# Side-chain substitutions in a minibinder against ribosomal RNA large subunit methyltransferase H

The target is ribosomal RNA large subunit methyltransferase H from *Campylobacter fetus* subsp. *fetus*.

Target sequence: MQILVHCIQKKDDDFDNIKEYIKMSSKWADIKDINKFNSQIAKAQSASKEQAHKAYDLAYEHCLNGYCIGLDEKGYHLDSVEFADLLKNSSQISFFIGGAYGLSPQFKTKMNRLISLSKMTLAHKIAKLMLFEQIFRGLCINANHPYHK

Starting minibinder sequence: SVEEQIQEVMRTLRERGIINDDWEYLVVDEEEDFVYLMVQDAREYLKAKIDKRSGRFVVRDPNGKIVASQ

Computed backbone of the complex, before any changes:
């Protein structure tokens, strides 16, 4: 199966743990870490939420592949077993993490699911790291691998 | 109010046996004339569109099939 993780951020070389989760997950899934950031996004984020949302939508306009899952603070809260079941919905899954202003309302209407990783507000890099860990954990659960207790 | 219209959607879906008490709604978008909901539980989702002027609504499953309307 293929899993595409999209985030509105600069590529972050300080998070080697993401590369490790991708490697450990490679037994079960081809996972891509896709980072979208350019001068248009930087300018739009400095200008307004509305302009930021338009820039995010443009960056993601050709990324709606397979089963689309948006991360949203008000999304449905899944436990790890439920998250593992979510990974079974398609052979191709696309996750979307917004920029500083989150995903636009219009973009969220195009999602198959809107989920939340925590009731807490999380920094983007922490939310992204948690997502990769939960994907690995979910793949382990689905394969009966003893990582999840 | 929009809140009353949302509760009417949830009540209708529950009364028709389409959802149960574990299901939650999320207001995904609100426009001048429409409200867009995702109605979901741990495994499944539905998408609802409410016409704010009339209170009429359509609920679609993941395949776009209408499962309720009023």
């Amino acid at each position: 199966m293929q899993i595409l993780v999209h985030c509105i951020q600069k590529k972050d070389d300080d998070f080697d743990n993401i590369k490790e989760y991708i490697k450990m997950s490679s037994k079960w899934a081809d996972i891509k870490d896709i980072n979208k950031f350019n001068s248009q996004i930087a300018k739009a984020q400095s200008a307004s939420k509305e302009q930021a949302h338009k820039a995010y939508d443009l960056a993601y306009e050709h990324c709606l592949n397979g089963y689309c899952i948006g991360l949203d603070e008000k999304g449905y809260h899944l436990d790890s077993v439920e998250f593992a079941d979510l990974l079974k919905n398609s052979s191709q899954i696309s996750f979307f993490i917004g920029g500083a202003y989150g995903l636009s309302p219009q973009f969220k209407t195009k999602m198959n699911r809107l989920i939340s990783l925590s009731k807490m507000t999380l920094a983007h890099k922490i939310a992204k790291l948690m997502l990769f860990e939960q994907i690995f954990r979910g793949l382990c659960i689905n394969a009966n691998h003893p990582y999840h207790k | 109010s929009v809140e009353e219209q949302i509760q009417e959607v949830m009540r209708t879906l529950r009364e028709r046996g389409i959802i149960n008490d574990d299901w939650e709604y999320l207001v995904v978008d609100e426009e001048e004339d429409f409200v867009y909901l995702m109605v979901q539980d741990a495994r499944e989702y539905l998408k609802a569109k409410i016409d704010k002027r009339s209170g009429r609504f359509v609920v679609r499953d993941p395949n776009g099939k209408i499962v309720a309307s009023q």

All structures and binding outcomes described here are computational predictions, not experimental measurements.

## The binder loop facing target Tyr76, Glu82 and Arg113

The first candidate introduces D29S, M38V and A42W into the starting design, and predicted binding moves sharply downward. Originally, binder Asp29 on the first strand meets target Pro105, Met38 on the second lies against target Arg113 and Leu114, and Ala42 in the following loop touches target Tyr76 and Glu82. The variant cannot be placed reliably on the target. Tryptophan may crowd the loop, or valine may leave a gap, but their effects cannot be separated. The starting design remains the template, meaning the best design so far, on which each candidate is built.

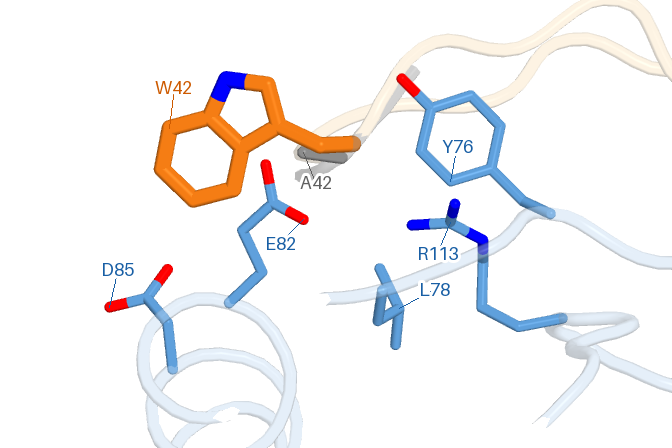
A42W, with the old side chain in gray, the new one in orange, and target residues including Tyr76, Glu82 and Arg113 in blue. Each close-up shows one of several predicted models, with close polar atoms joined by dashes; the text follows the consensus of the predictions, so the two can differ.

The predicted affinity of the A42P candidate, set against the template, comes out behind. Proline keeps alanine's contacts with target Tyr76 and Glu82, but its backbone hydrogen bond goes to target Arg113 instead of Tyr76, and binder Arg43 loses its own backbone bond to Arg113. The rigid ring probably forces a less suitable shape on the loop.

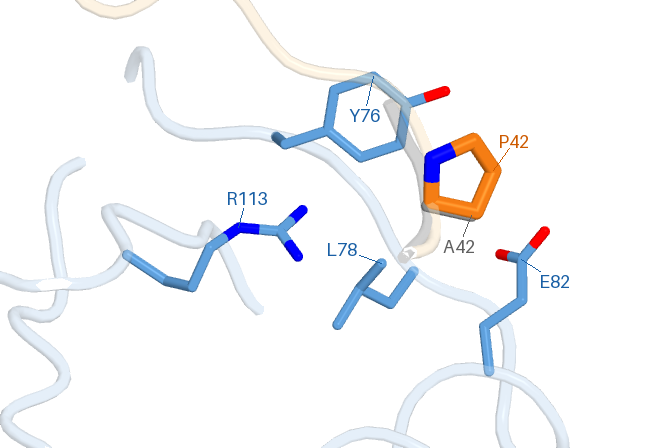
A42P beside target Tyr76, Leu78, Glu82 and Arg113.

For the A42D candidate, the computed affinity declines. Aspartate gives up both the packing and the backbone hydrogen bond that alanine makes with target Tyr76, and brings a negative charge close to target Glu82. Repulsion between the carboxylates is a likely cost.

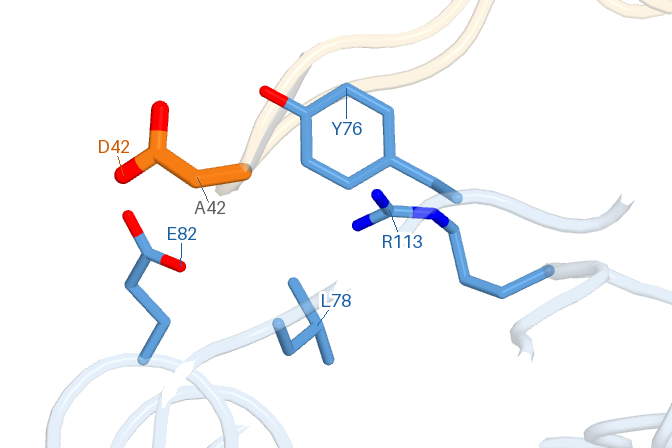
A42D with target Tyr76, Leu78, Glu82 and Arg113.

With Q40E, on the second strand, the direction of predicted binding is steeply downward. Binder Gln40 rests against target Tyr76 and hydrogen bonds to target Arg113 and the Leu114 backbone. Glutamate keeps the Tyr76 contact and forms a salt bridge with Arg113, but loses the bond to Leu114, plausibly because a carboxylate cannot donate a hydrogen bond as an amide can. Binder Ala42 also parts from Tyr76, and the binder Arg43 backbone from Arg113.

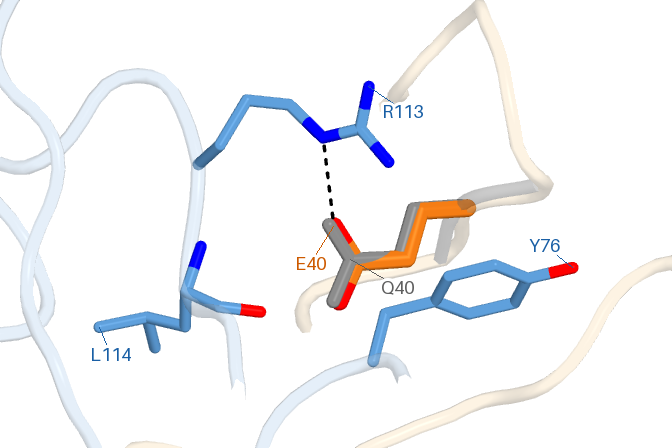
Q40E among target Tyr76, Arg113 and Leu114.

## The third strand and adjoining loop

Set against the template, the Y45T candidate falls behind in modelled affinity. Binder Tyr45, on the third strand, lies along target Asn112 and Arg113 and hydrogen bonds to Asn112. Threonine instead bonds to the Asn112 backbone and to Arg113, which also gains contacts with binder Gln40 and the Glu44 backbone. However, binder Ala42 leaves target Tyr76, and binder Arg43 loses both its salt bridge to target Asp85 and its backbone bond to Arg113. This rearrangement of the loop may outweigh the new bonds.

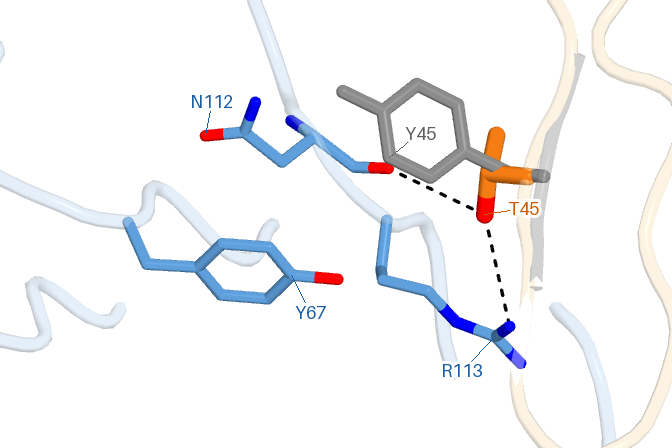
Y45T near target Tyr67, Asn112 and Arg113.

For the candidate combining D41N, A42P and Y45E, predicted affinity declines markedly. Binder Asn41 preserves the backbone bond to target Arg113, and Pro42 still touches target Tyr76 and Glu82, though without the bond to Tyr76. Binder Glu45 hydrogen bonds to target Tyr67 in place of Asn112. Binder Arg43 gains packing against target Asp85 but again loses its backbone bond to Arg113. Proline, unfavorable alone, probably accounts for part of the decline.

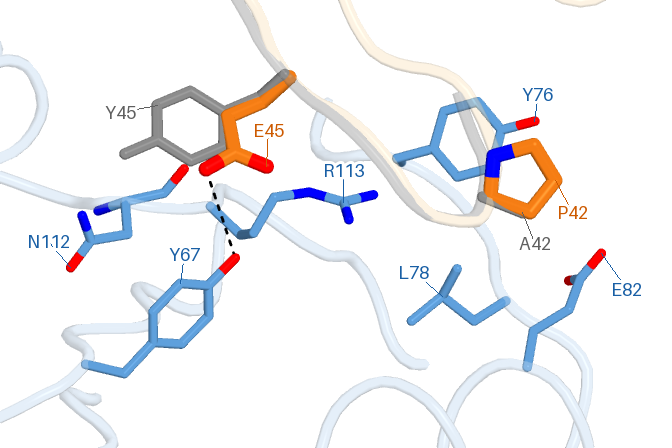
A42P and Y45E with target Tyr67, Tyr76, Glu82, Asn112 and Arg113.

Y45K sends computed binding far downward. Where tyrosine has defined contacts with target Asn112 and Arg113, the lysine variant yields no dependable model of the complex. A positive charge beside Arg113 could be repelled, although no contacts are available to confirm this.

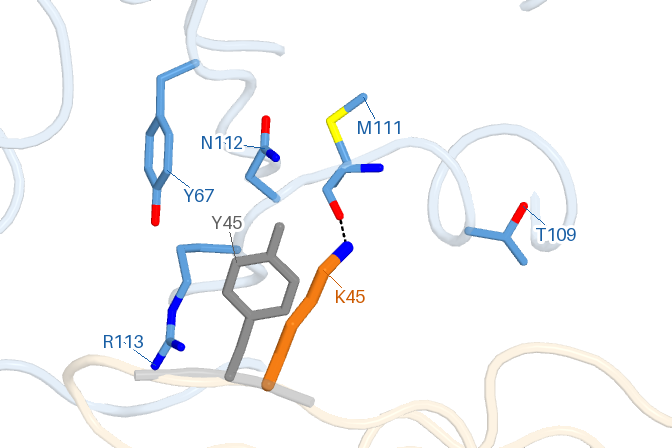
Y45K with target Tyr67, Thr109, Met111, Asn112 and Arg113.

The expected affinity of the E44K candidate comes out about even with the template, which is retained. This loop position only grazes target Arg113 as either glutamate or lysine, so its charge appears to matter little.

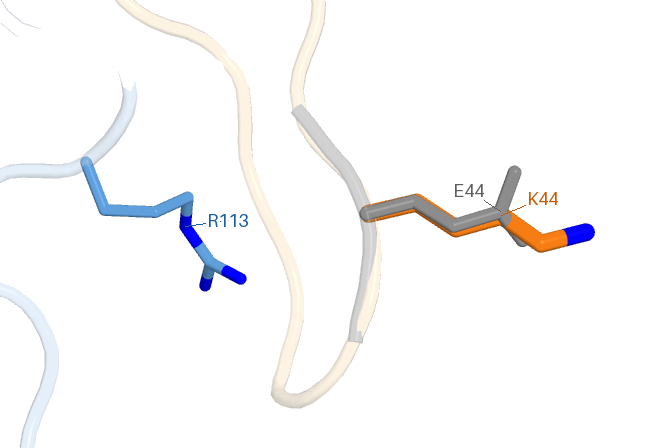
E44K alongside target Arg113.

## The first strand and its surroundings

For the candidate carrying D22K and V28M, predicted affinity improves. Binder residue 22, in a loop, has only marginal contact with target Tyr76 before and after. On the first strand, Met28 meets the same target residues as valine: Lys108, Thr109 and Leu114. Its longer, flexible nonpolar side chain may fill that surface better, but neither substitution is tested alone. Binder Ala42 loses its backbone bond to Tyr76, suggesting that this bond is dispensable. The candidate becomes the template.

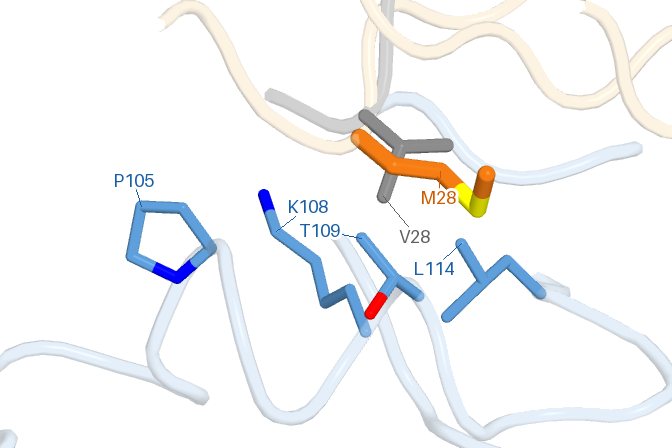
V28M against target Pro105, Lys108, Thr109 and Leu114.

E24Q shifts predicted binding in no clear direction. Glutamate and glutamine at this first-strand position both lean on target Tyr76, a contact that seems to depend more on their shared shape than on charge. The substitution is not carried forward.

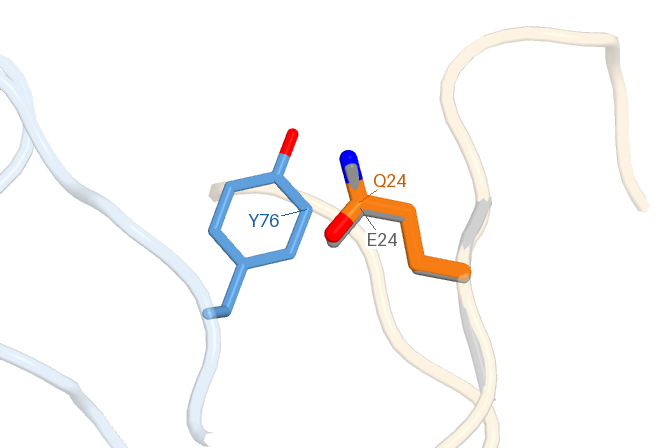
E24Q next to target Tyr76.

With D29K, D41N and Y45E together, modelled affinity comes out level with the template, which stays in place. Binder Lys29 keeps aspartate's contact with target Pro105, reaches Thr109 and hydrogen bonds to Gln106. Binder Asn41 retains the backbone bond to target Arg113, while Glu45 touches Arg113 but loses target Asn112. The backbones of binder Lys22 and Ala42 also gain bonds to target Tyr76. Gains and losses may cancel.

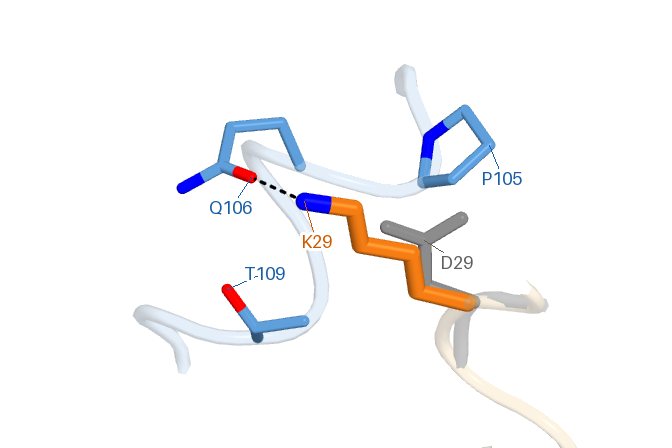
D29K with target Pro105, Gln106 and Thr109.

## The sheet and loop opposite target Thr109 to Leu114

For the candidate with M38S, A42D and K47S, computed affinity drops severely. In the template, binder Met38 covers target Arg113 and Leu114, Ala42 meets target Tyr76 and Glu82, and Lys47 on the third strand hydrogen bonds to the backbone of target Thr109 and Met111. No trustworthy arrangement emerges for the variant. Serine is probably too short to replace either long side chain, but A42D is unfavorable alone, so the loss cannot be apportioned.

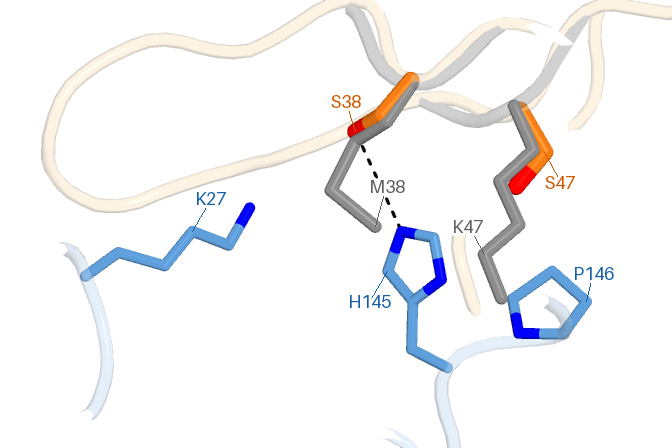
M38S and K47S, with the old binder overlaid on the new placement, near target Lys27, His145 and Pro146.

D41I, A42N and K47Y together take predicted binding strongly downward. The substitutions alter the loop residues that meet target Arg113, Tyr76 and Glu82, and remove the amine that reaches the target backbone at Thr109 and Met111. The binder's position is again uncertain, so its new neighbors explain nothing. This candidate and the preceding one both replace binder Ala42 and Lys47, which suggests, without proving, that one or both matter.

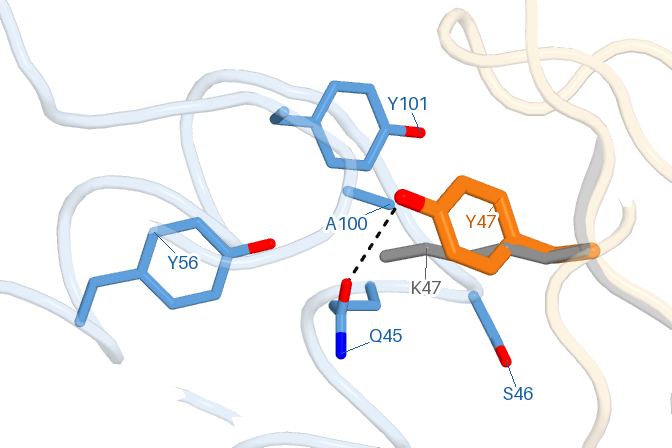
K47Y, with the old binder overlaid on the new placement, near target Gln45, Ser46, Tyr56, Ala100 and Tyr101.

## Around target Pro105, Lys74 and Arg113

The predicted affinity of the candidate with D29K alone comes out slightly ahead of the template. Aspartate touches only target Pro105, whereas lysine also lies against Thr109 and hydrogen bonds to Gln106. Its longer chain and terminal amine may suit this target helix, although the advantage is small. D29K joins the template.

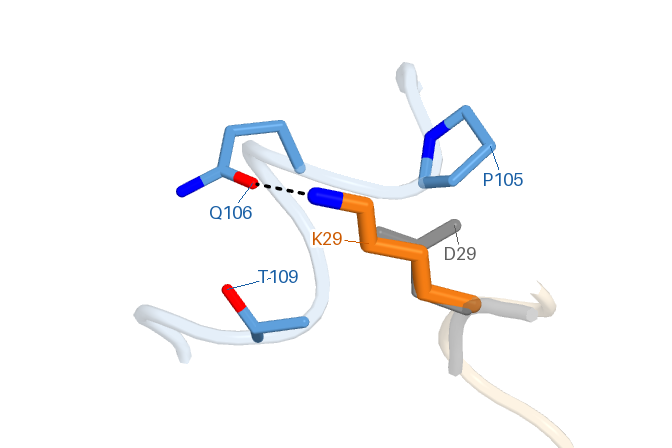
D29K facing target Pro105, Gln106 and Thr109.

For the L26V candidate, modelled affinity holds steady. On the first strand, leucine contacts target Asp72, Lys74 and Leu114; the shorter valine keeps Lys74 and Leu114, while binder Met28 loses touch with Leu114. The lost contacts appear to contribute little, and the template is unchanged.

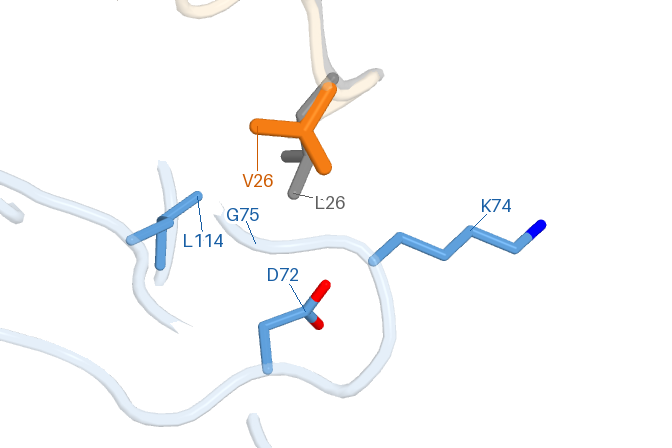
L26V beside target Asp72, Lys74, Gly75 and Leu114.

When L26V is combined with Y45A and S54T, predicted binding moves upward. Binder Val26 again meets target Lys74 and Leu114. Ala45 gives up tyrosine's hydrogen bond and scarcely reaches target Asn112 and Arg113, while binder loop residue 54 has no persistent target contact in either form. Binder Met38 gains contact with target Met111. Since L26V alone is neutral, the gain presumably involves Y45A, S54T or the combination. Alanine may let the sheet settle without introducing the polar group of threonine or the charge of lysine, but its effect is not isolated. All three substitutions enter the template.

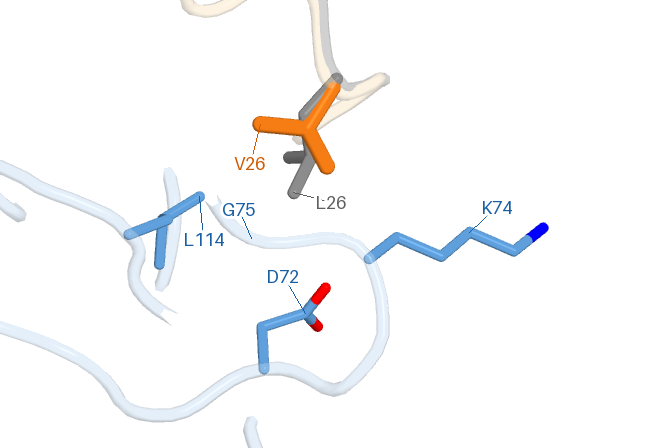
L26V with target Asp72, Lys74, Gly75 and Leu114.

Set against this template, the candidate with D41N and K65E comes out even in computed affinity and is not adopted. Binder residue 41 bonds to target Arg113 through its backbone, which asparagine supplies as readily as aspartate. Binder loop residue 65 makes no lasting target contact before or after. A salt bridge forms between binder Arg43 and target Asp85 without evident benefit.

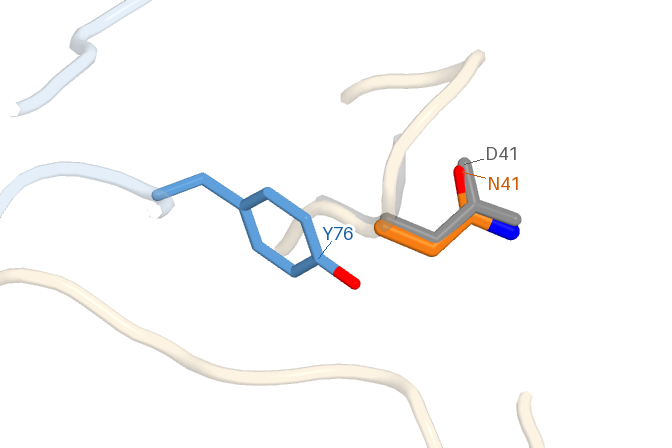
D41N near target Tyr76.

For the K29A candidate, predicted affinity is essentially steady, and the template keeps lysine. Alanine retains contact with target Pro105 but not Thr109 or Gln106, and binder Ala42 loses contact with target Tyr76. This tolerance fits the small effect of D29K and suggests that lysine's extra contacts add little.

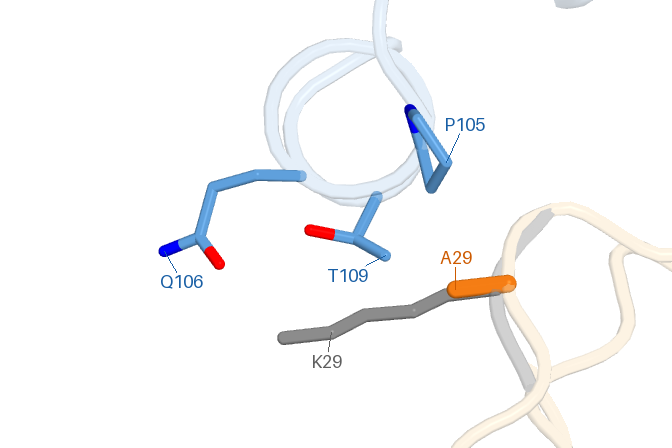
K29A beside target Pro105, Gln106 and Thr109.

## The interface as a whole

The best design overall carries D22K, L26V, V28M, D29K, Y45A and S54T. Its interface is modelled with confidence, and its predicted binding is far better than that of the starting design.

Final sequence: SVEEQIQEVMRTLRERGIINDKWEYVVMKEEEDFVYLMVQDAREALKAKIDKRTGRFVVRDPNGKIVASQ

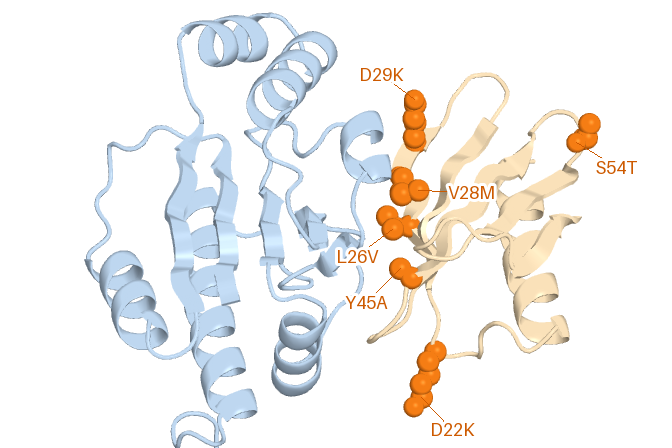
The whole final complex, with the target in pale blue, the binder in pale orange and side chains that differ from the start as orange spheres.

The predictions favor a binder sheet that presents nonpolar side chains to target Leu114 and its surroundings: valine or leucine at binder position 26, methionine at 38, and methionine at 28 against target Lys108 and Thr109, though the last is assessed only with D22K. Among the polar contacts, binder Gln40 has the clearest support, its neutral amide suiting target Arg113 and the Leu114 backbone. Binder Lys47 bonds to the target backbone at Thr109 and Met111, although neither it nor Met38 is varied alone.

In the binder loop, the predictions favor a small alanine at 42, beside target Tyr76 and Glu82, and a backbone from 41 to 43 that can hydrogen bond to target Arg113. Binder position 45 accommodates tyrosine or, in the best combination, alanine. Lysine at 29 is slightly preferred to aspartate, with alanine about as good, and positions 24 and 44 tolerate the charge changes tried.

The predictions disfavor a carboxylate at binder position 40 or 42, proline at 42, and lysine or threonine at 45. Bulk at 42, shorter side chains at 38 and replacement of Lys47 also warrant caution, though that evidence comes only from combined substitutions.